Interviewer: Which surface does this minibinder cover?

Designer: A mostly helical patch, with adjoining loops, on an OCP N-terminal domain-containing protein from Cyanobacteriota. Every structure and binding outcome here is computed, and none has been measured.

Interviewer: The target sequence is: MVYTAPNFNTQAIDVTSVTEQFQSLSTDDKLGLLWVAYTEIGRSITPAAPGAARLQFAQGLIDQIKNMSQDQQLQAMRDLANKVSTPVTRAYGVLTNNTKLAFWYQLAELMEAGVVIPVPPSYQLTEKANNTLLAIQSLDFNQQITVLRNAVCDMGIDPLA

The 82-residue binder starts as: SPPLSEEEAQEIFNMLFKIHLELQEEIARYDGGNPSPEVRRLFDRLYRVYRRVDREGVSEEDLREIAEILAELRREVERRRQ

This is the structural model for those sequences.
């Protein structure tokens, strides 16, 4: 009798497959999906953000991004998603998984406020990115959070690795 | 330590972090992203402090250690300008 884990395969593969689907997106599709996920899902995630002490380094990084030009802000976000080694992406790499998620949530709030380069009102997800959003939305809430956390943890460069 | 509020600690941390990014950019112009072993060790120390800050919050001891590391990095930058 060989062990077969249907329960394991069902839950892990669903979260895992959606995470891999996200990872297969282009750089800008990943960024667009994180933005749309913020608008569709992210505000209900806010209470899960880490405490103030865990946000102090993330706040320092966000403060630097706020002081960039809009072109530099967009490039910093692209560098994170594309794993380009820069001082910003290495600093991001130090954040814990939950702090990385909180970082993107705060960044999205600043984008909505226009403090960081805003997403144009006419922006629409590509078909591939939209299918990934629908796949995320088909998961339960905890699984949605896990996928989003996996996505942002795959970004940046761990400077201590 | 006496009256360093959470807000004051954050402001000092932000200032030191800005200095870090400026120095790292300047050093990268000289070494093309391939730092010397000494510079590499200093950045590793700095990133370990940042990881501790991210997990535990920033303390006055952390701020002093960051400032010390940055002073060492600044001396490295100044030596390369000559």
């Amino acid at each position: 009798m060989v062990y077969t884990a249907p329960n394991f395969n069902t839950q892990a593969i669903d979260v895992t497959s959606v995470t891999e689907q996200f990872q297969s997106l282009s750089t800008d599709d990943k960024l667009g999906l994180l933005w749309v996920a913020y608008t569709e899902i992210g505000r209900s995630i806010t209470p899960a953000a880490p405490g103030a002490a865990r946000l102090q380094f993330a706040q320092g990084l966000i403060d630097q991004i706020k002081n960039m030009s809009q072109d530099q802000q967009l490039q910093a976000m692209r560098d994170l998603a594309n794993k380009v080694s820069t001082p910003v992406t290495r600093a991001y790499g130090v954040l814990t998984n939950n702090t990385k998620l909180a970082f993107w949530y705060q960044l999205a709030e600043l984008m909505e406020a226009g403090v960081v380069i805003p997403v144009p009102p006419s922006y629409q997800l590509t078909e591939k990115a939209n299918n990934t959003l629908l796949a995320i939305q088909s998961l339960d809430f905890n699984q949605q959070i896990t996928v989003l956390r996996n996505a942002v943890c795959d970004m940046g460069i761990d400077p201590l690795a | 330590s006496p009256p360093l509020s959470e807000e004051e600690a954050q402001e000092i941390f932000n200032m030191l972090f800005k200095i870090h990014l400026e120095l790292q950019e300047e050093i990268a112009r000289y070494d093309g992203g391939n730092p010397s072993p000494e510079v590499r060790r200093l950045f590793d120390r700095l990133y370990r402090v940042y990881r501790r800050v991210d997990r535990e919050g920033v303390s006055e001891e952390d701020l002093r250690e960051i400032a010390e590391i940055l002073a060492e990095l600044r001396r490295e930058v100044e030596r390369r300008r000559q």

How do they meet?

Designer: The binder's first helix runs past target Q56, F57, Q64 and P87, while its second reaches target F57, R90, V94, T96 and L160. Each variant is compared with the parent sequence, meaning the best design so far.

Interviewer: How would you categorise the binder mutation N14G?

Designer: Strongly affinity-reducing, by prediction. N14, in the first helix, only grazes target Q59, G60, D63 and Q64. Glycine keeps just a brush with Q64, and binder Q10 loses its hydrogen bond to the target Q56 backbone. Glycine's flexibility may weaken the helix.

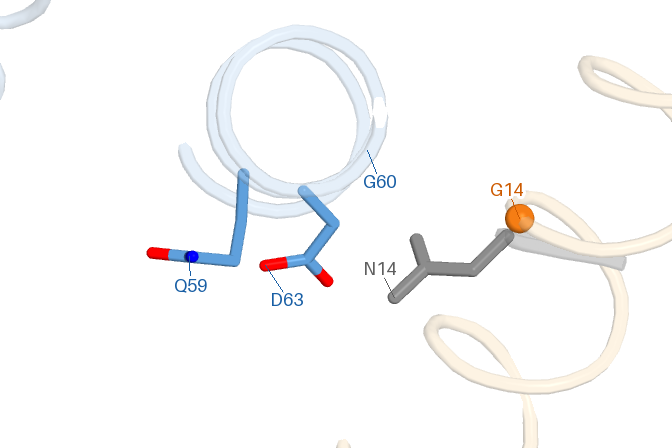
N14G near target Q59, G60 and D63, with the old side chain gray, the new residue orange and target residues blue. Only one of the repeated predictions is pictured each time, with dashes for its possible hydrogen bonds; some don't hold up in repeat predictions, and the text doesn't count them.

Interviewer: Is R51Y with R55D an improvement?

Designer: No, a large predicted step backward. In the second helix, R51 rests against target V94 and L160, and R55 skims target R54 and T96. The variant cannot be placed reliably on the target, so neither mutation can be singled out.

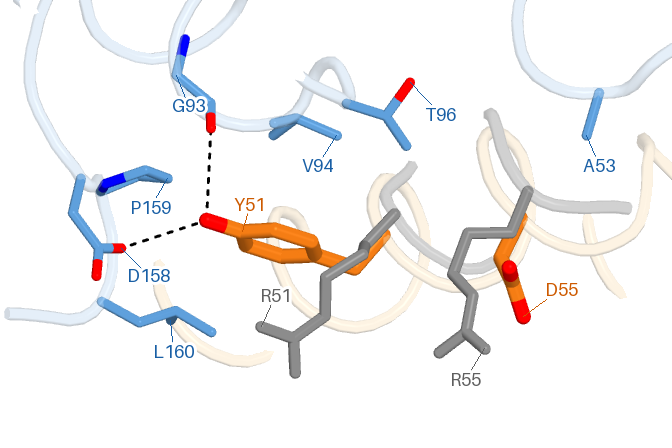
R51Y and R55D, with target residues including V94, T96 and L160.

Interviewer: With Y47E, should we expect improvement?

Designer: No, expect no meaningful change. Y47, in the second helix, hydrogen-bonds to target R90 and lies against it, V94, P159 and L160. Glutamate instead meets target F141 in a different binding pose, so this doesn't show that the original site accepts it.

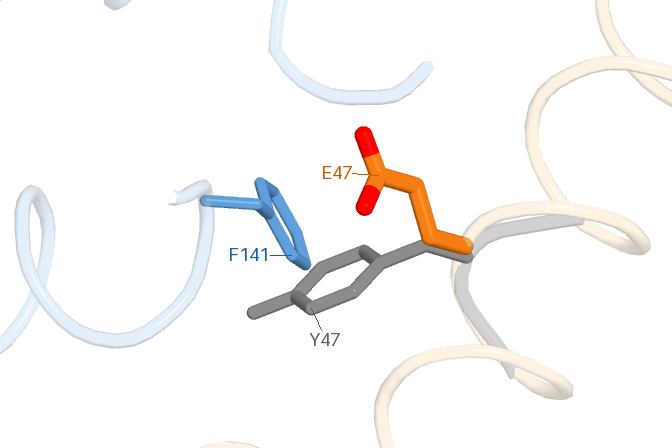
Y47E and target F141, with the old binder laid onto the new pose.

Interviewer: Should Y47I go into affinity maturation?

Designer: No, it is predicted to undermine binding badly. Isoleucine keeps target V94, P159 and L160 but loses R90, and binder D54 leaves target F57. New contacts, including a salt bridge from binder R51 to target D158, don't compensate. Tyrosine's reach may matter in this pose.

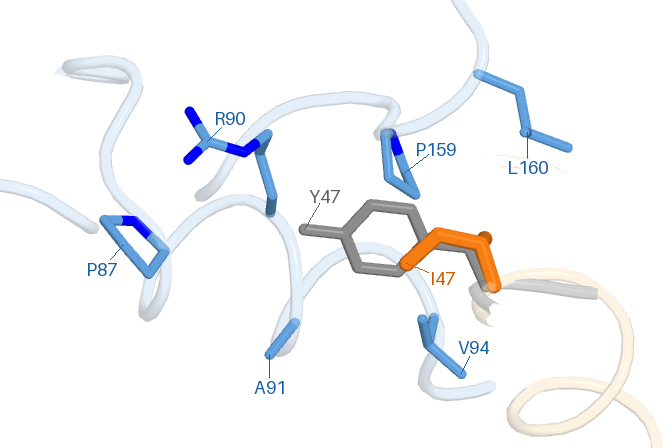
Y47I among target R90, V94, P159 and L160.

Interviewer: Gain, loss or no change from F17L?

Designer: A predicted gain, and it joins the parent sequence. F17, in the first helix, touches target F57, G60, L61, Q64 and A91. Leucine gives up L61 and A91, while binder N14 gains a backbone hydrogen bond with target Q64. The smaller hydrophobic side chain may let the helix settle better.

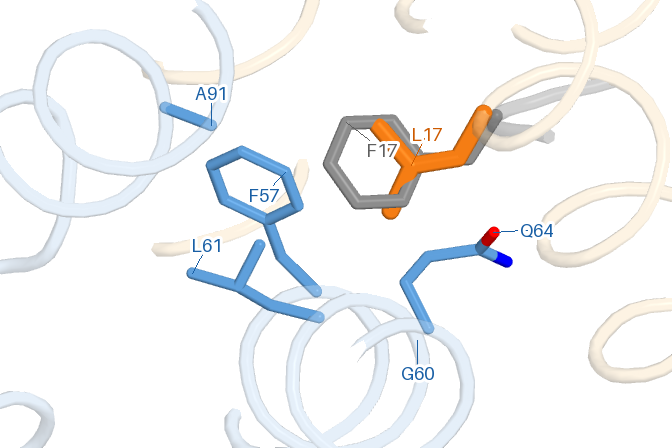
F17L facing target F57, G60, L61, Q64 and A91.

Interviewer: Would you tag Q24S better, worse or a tie?

Designer: Better in the predictions, so it is kept too. Both side chains meet target P87 from the first helix. Binder L17 picks up target L61, while binder R51 loses target V94. Less bulk here may ease the fit along the helix.

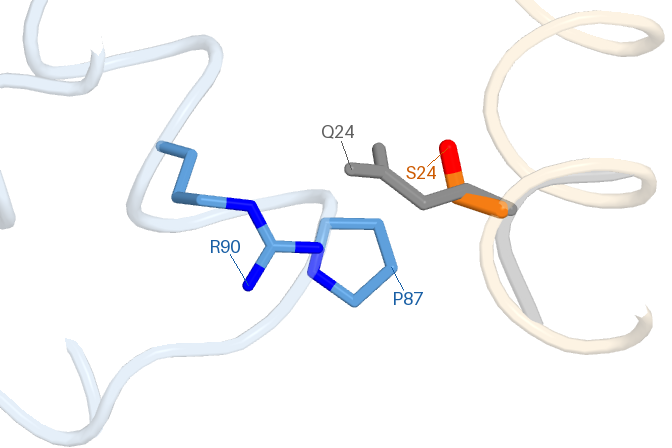
Q24S beside target P87 and R90.

Interviewer: Which category does Q10Y fall into?

Designer: Sharply affinity-reducing, as modelled. Tyrosine touches target Q56 and Q59 but drops glutamine's hydrogen bond to the Q56 backbone. Binder N14, L17 and V58 also lose contact with target D63, L61 and Q56, respectively. The amide probably anchors this end of the first helix.

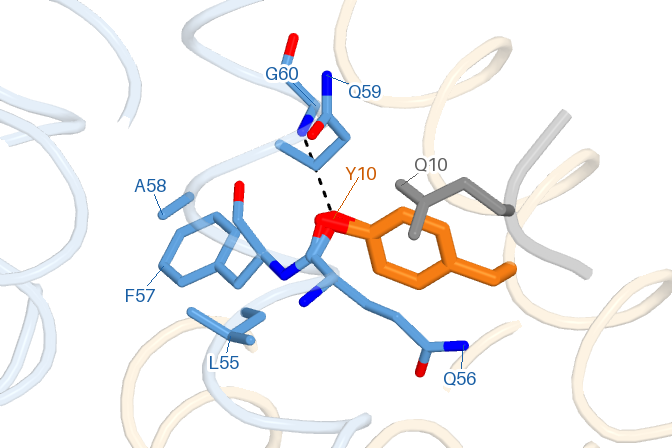
Q10Y, with target residues including Q56 and Q59.

Interviewer: Does Y47V improve on the parent sequence?

Designer: No, it's a predicted step backward. Valine retains target P159 and L160 but misses R90 and V94, and binder L17 and D54 both leave target F57. Like isoleucine, it seems too short to span this patch, and its branching is less suited to a helix.

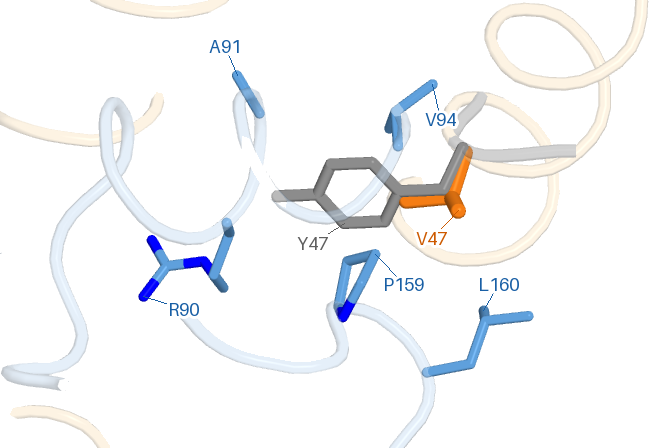
Y47V near target R90, V94, P159 and L160.

Interviewer: If we introduce L17Y, should the binder improve?

Designer: No, expect a steep decline. Tyrosine keeps leucine's partners and adds target A91, but binder N14 loses its links to target D63 and Q64, and binder K18 leaves Q64. Both aromatic residues fare worse than leucine here, suggesting that a ring crowds the interface.

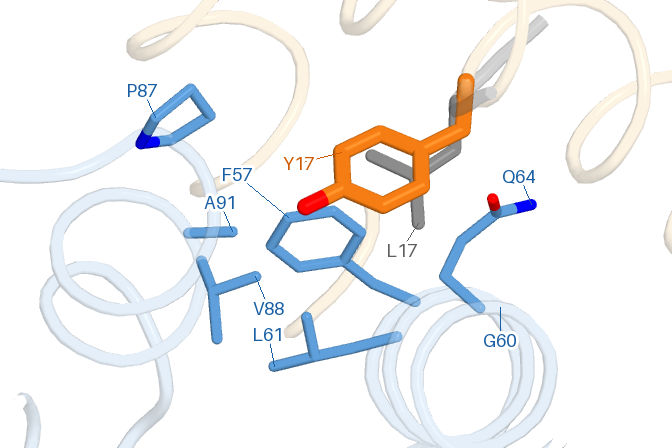
L17Y facing target F57, G60, L61, Q64 and A91.

Interviewer: Does D54S belong in affinity maturation?

Designer: It's optional, as predicted binding is about the same, and it isn't kept. D54, in the second helix, touches target F57, L95 and T99 and hydrogen-bonds to T96 and T99. Serine keeps L95 and bonds to the target V94 backbone, while binder N14 gains a hydrogen bond to target D63. One polar arrangement may offset the other.

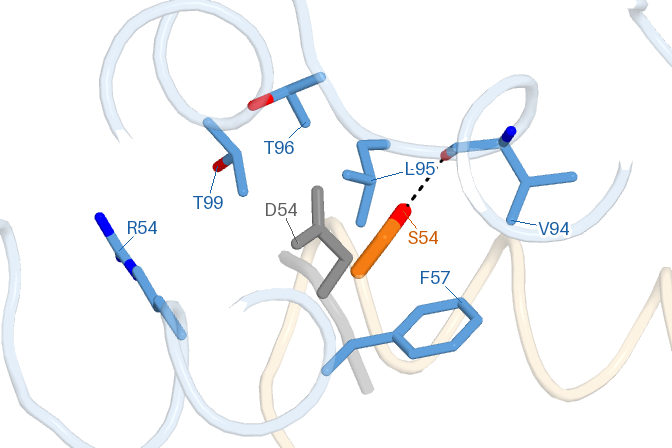
D54S among target F57, V94, L95, T96 and T99.

Interviewer: Is Q10L a gain, a loss or neither?

Designer: A large computed loss. Leucine, like tyrosine, lies against target Q56 and Q59 without bonding to the Q56 backbone. That strengthens the inference that hydrophobic contact cannot replace glutamine's hydrogen bond.

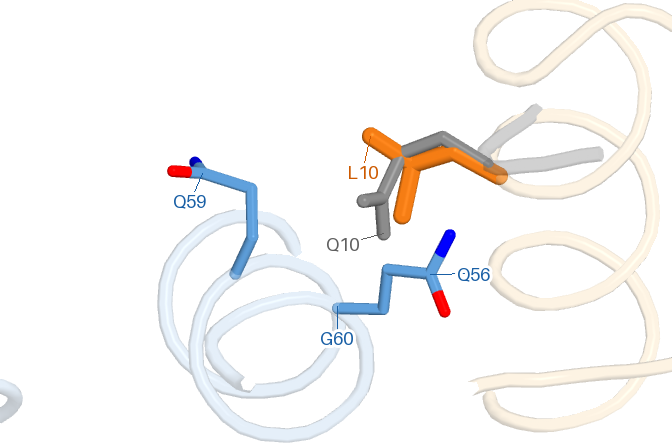
Q10L beside target Q56, Q59 and G60.

Interviewer: Better, worse or a tie for N14L with Y50F?

Designer: Far worse, by prediction. Leucine trades asparagine's links to target D63 and Q64 for glancing contact with Q56 and G60. In the second helix, F50 meets target F57 as tyrosine does. Binder L17 also leaves target Q64, and binder V58 leaves target Q56. The contacts cast suspicion on N14L, but neither mutation appears alone.

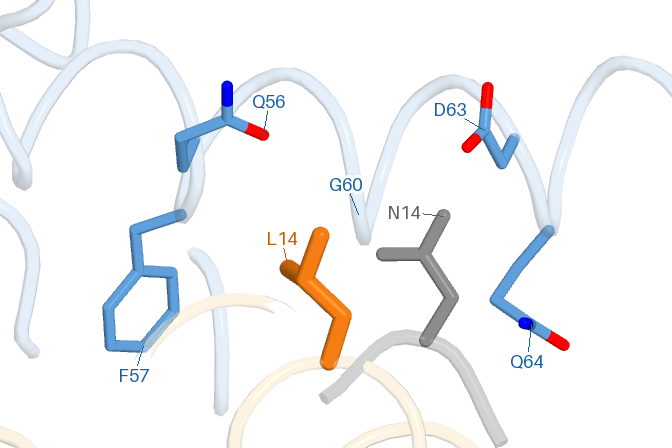
N14L near target Q56, G60, D63 and Q64.

Interviewer: How would you categorise M15E with A28D?

Designer: Affinity-enhancing in the predictions, and both enter the parent sequence. Neither first-helix position has a steady target partner beforehand, and E15 still has none. D28 forms a salt bridge with target R90, which gains a hydrogen bond from binder S24 and loses the one from binder Y47. Charge pairing is a plausible cause, though the mutations' effects aren't separated.

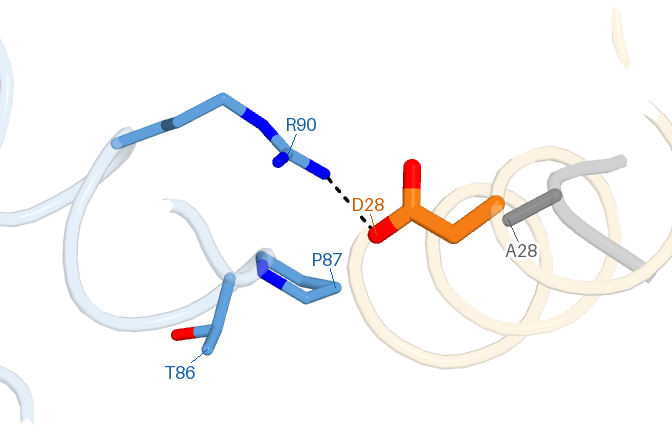
A28D beside target T86, P87 and R90.

Interviewer: Is R48Y an improvement?

Designer: No, it's predicted to be on par, so arginine stays. Either residue leans on target L160 from the second helix, which suggests some tolerance. Binder N14 regains target D63, while binder Y47 slips off target R90.

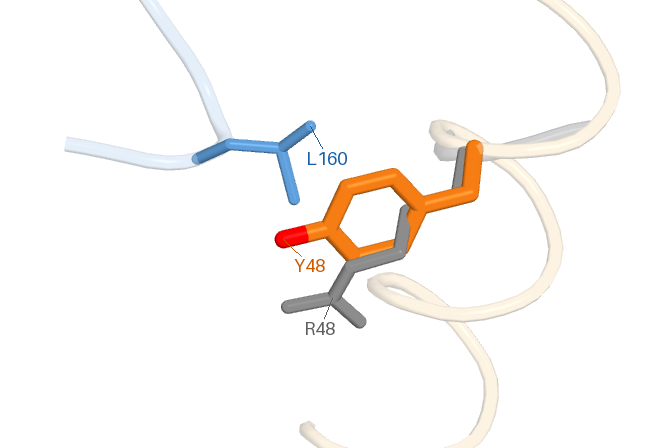
R48Y next to target L160.

Interviewer: Should we expect I66L to help?

Designer: No, expect little change. In the third helix, neither residue makes lasting contact with the target, which probably explains why this conservative swap matters so little.

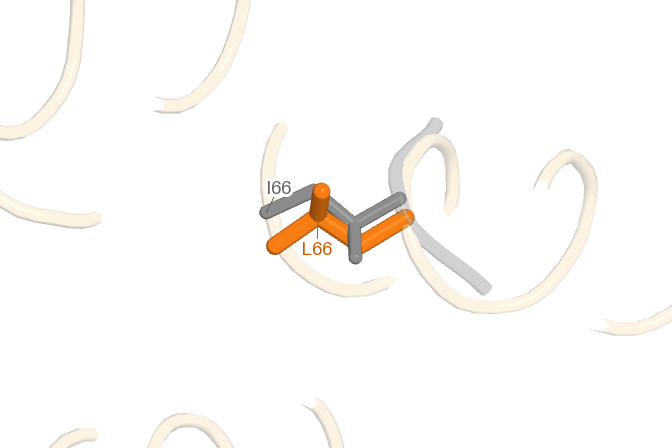
I66L, with no target residue close enough to draw.

Interviewer: Should E25K go into affinity maturation?

Designer: It's optional, since modelled binding seems unaffected. Both residues merely brush target P87 from the first helix, so the charge reversal apparently has no charged target partner to act on.

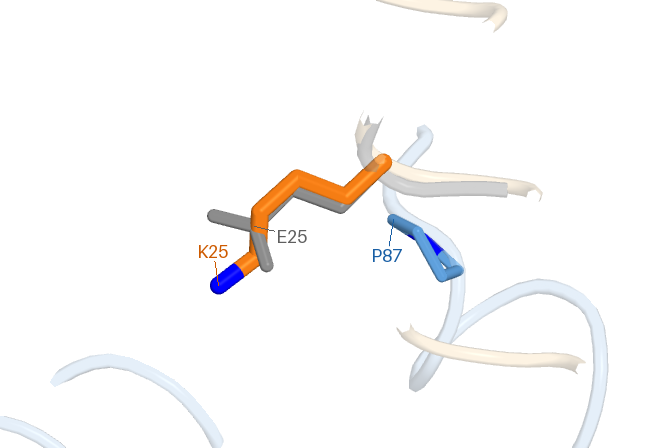
E25K near target P87.

Interviewer: Which design comes out best overall?

Designer: The one carrying M15E, F17L, Q24S and A28D, predicted to bind far better than the start, with a confidently modelled interface. Its sequence is: SPPLSEEEAQEIFNELLKIHLELSEEIDRYDGGNPSPEVRRLFDRLYRVYRRVDREGVSEEDLREIAEILAELRREVERRRQ

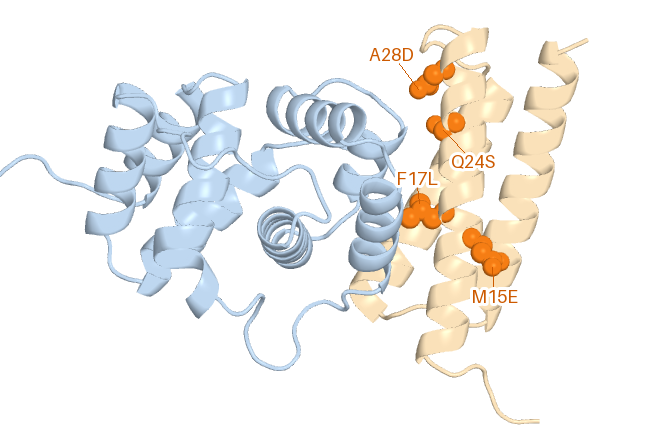
The final complex, with the target pale blue, the binder pale orange and side chains that differ from the start as orange spheres.

Interviewer: So what does this target want from a binder?

Designer: Along the binder's first helix, the predictions favor glutamine at 10 to bond with the target Q56 backbone, asparagine at 14 beside target Q64, and leucine at 17 against target F57, G60 and L61. They favor a small serine at 24 by target P87 and an acidic residue at 28 facing target R90, though D28 appears only together with E15.

In the second helix, they favor tyrosine at 47 in this pose, spanning target R90, V94, P159 and L160. Binder F13 and Y50 also cover target F57, L21 meets target P87, and V58 holds target Q56, but no variant isolates their contributions. Binder positions 25, 48, 54 and 66 tolerate the swaps tried.

The predictions argue against glycine at 14, aromatic rings at 17, short branched side chains at 47, leucine or tyrosine at 10, and the pairs R51Y with R55D and N14L with Y50F.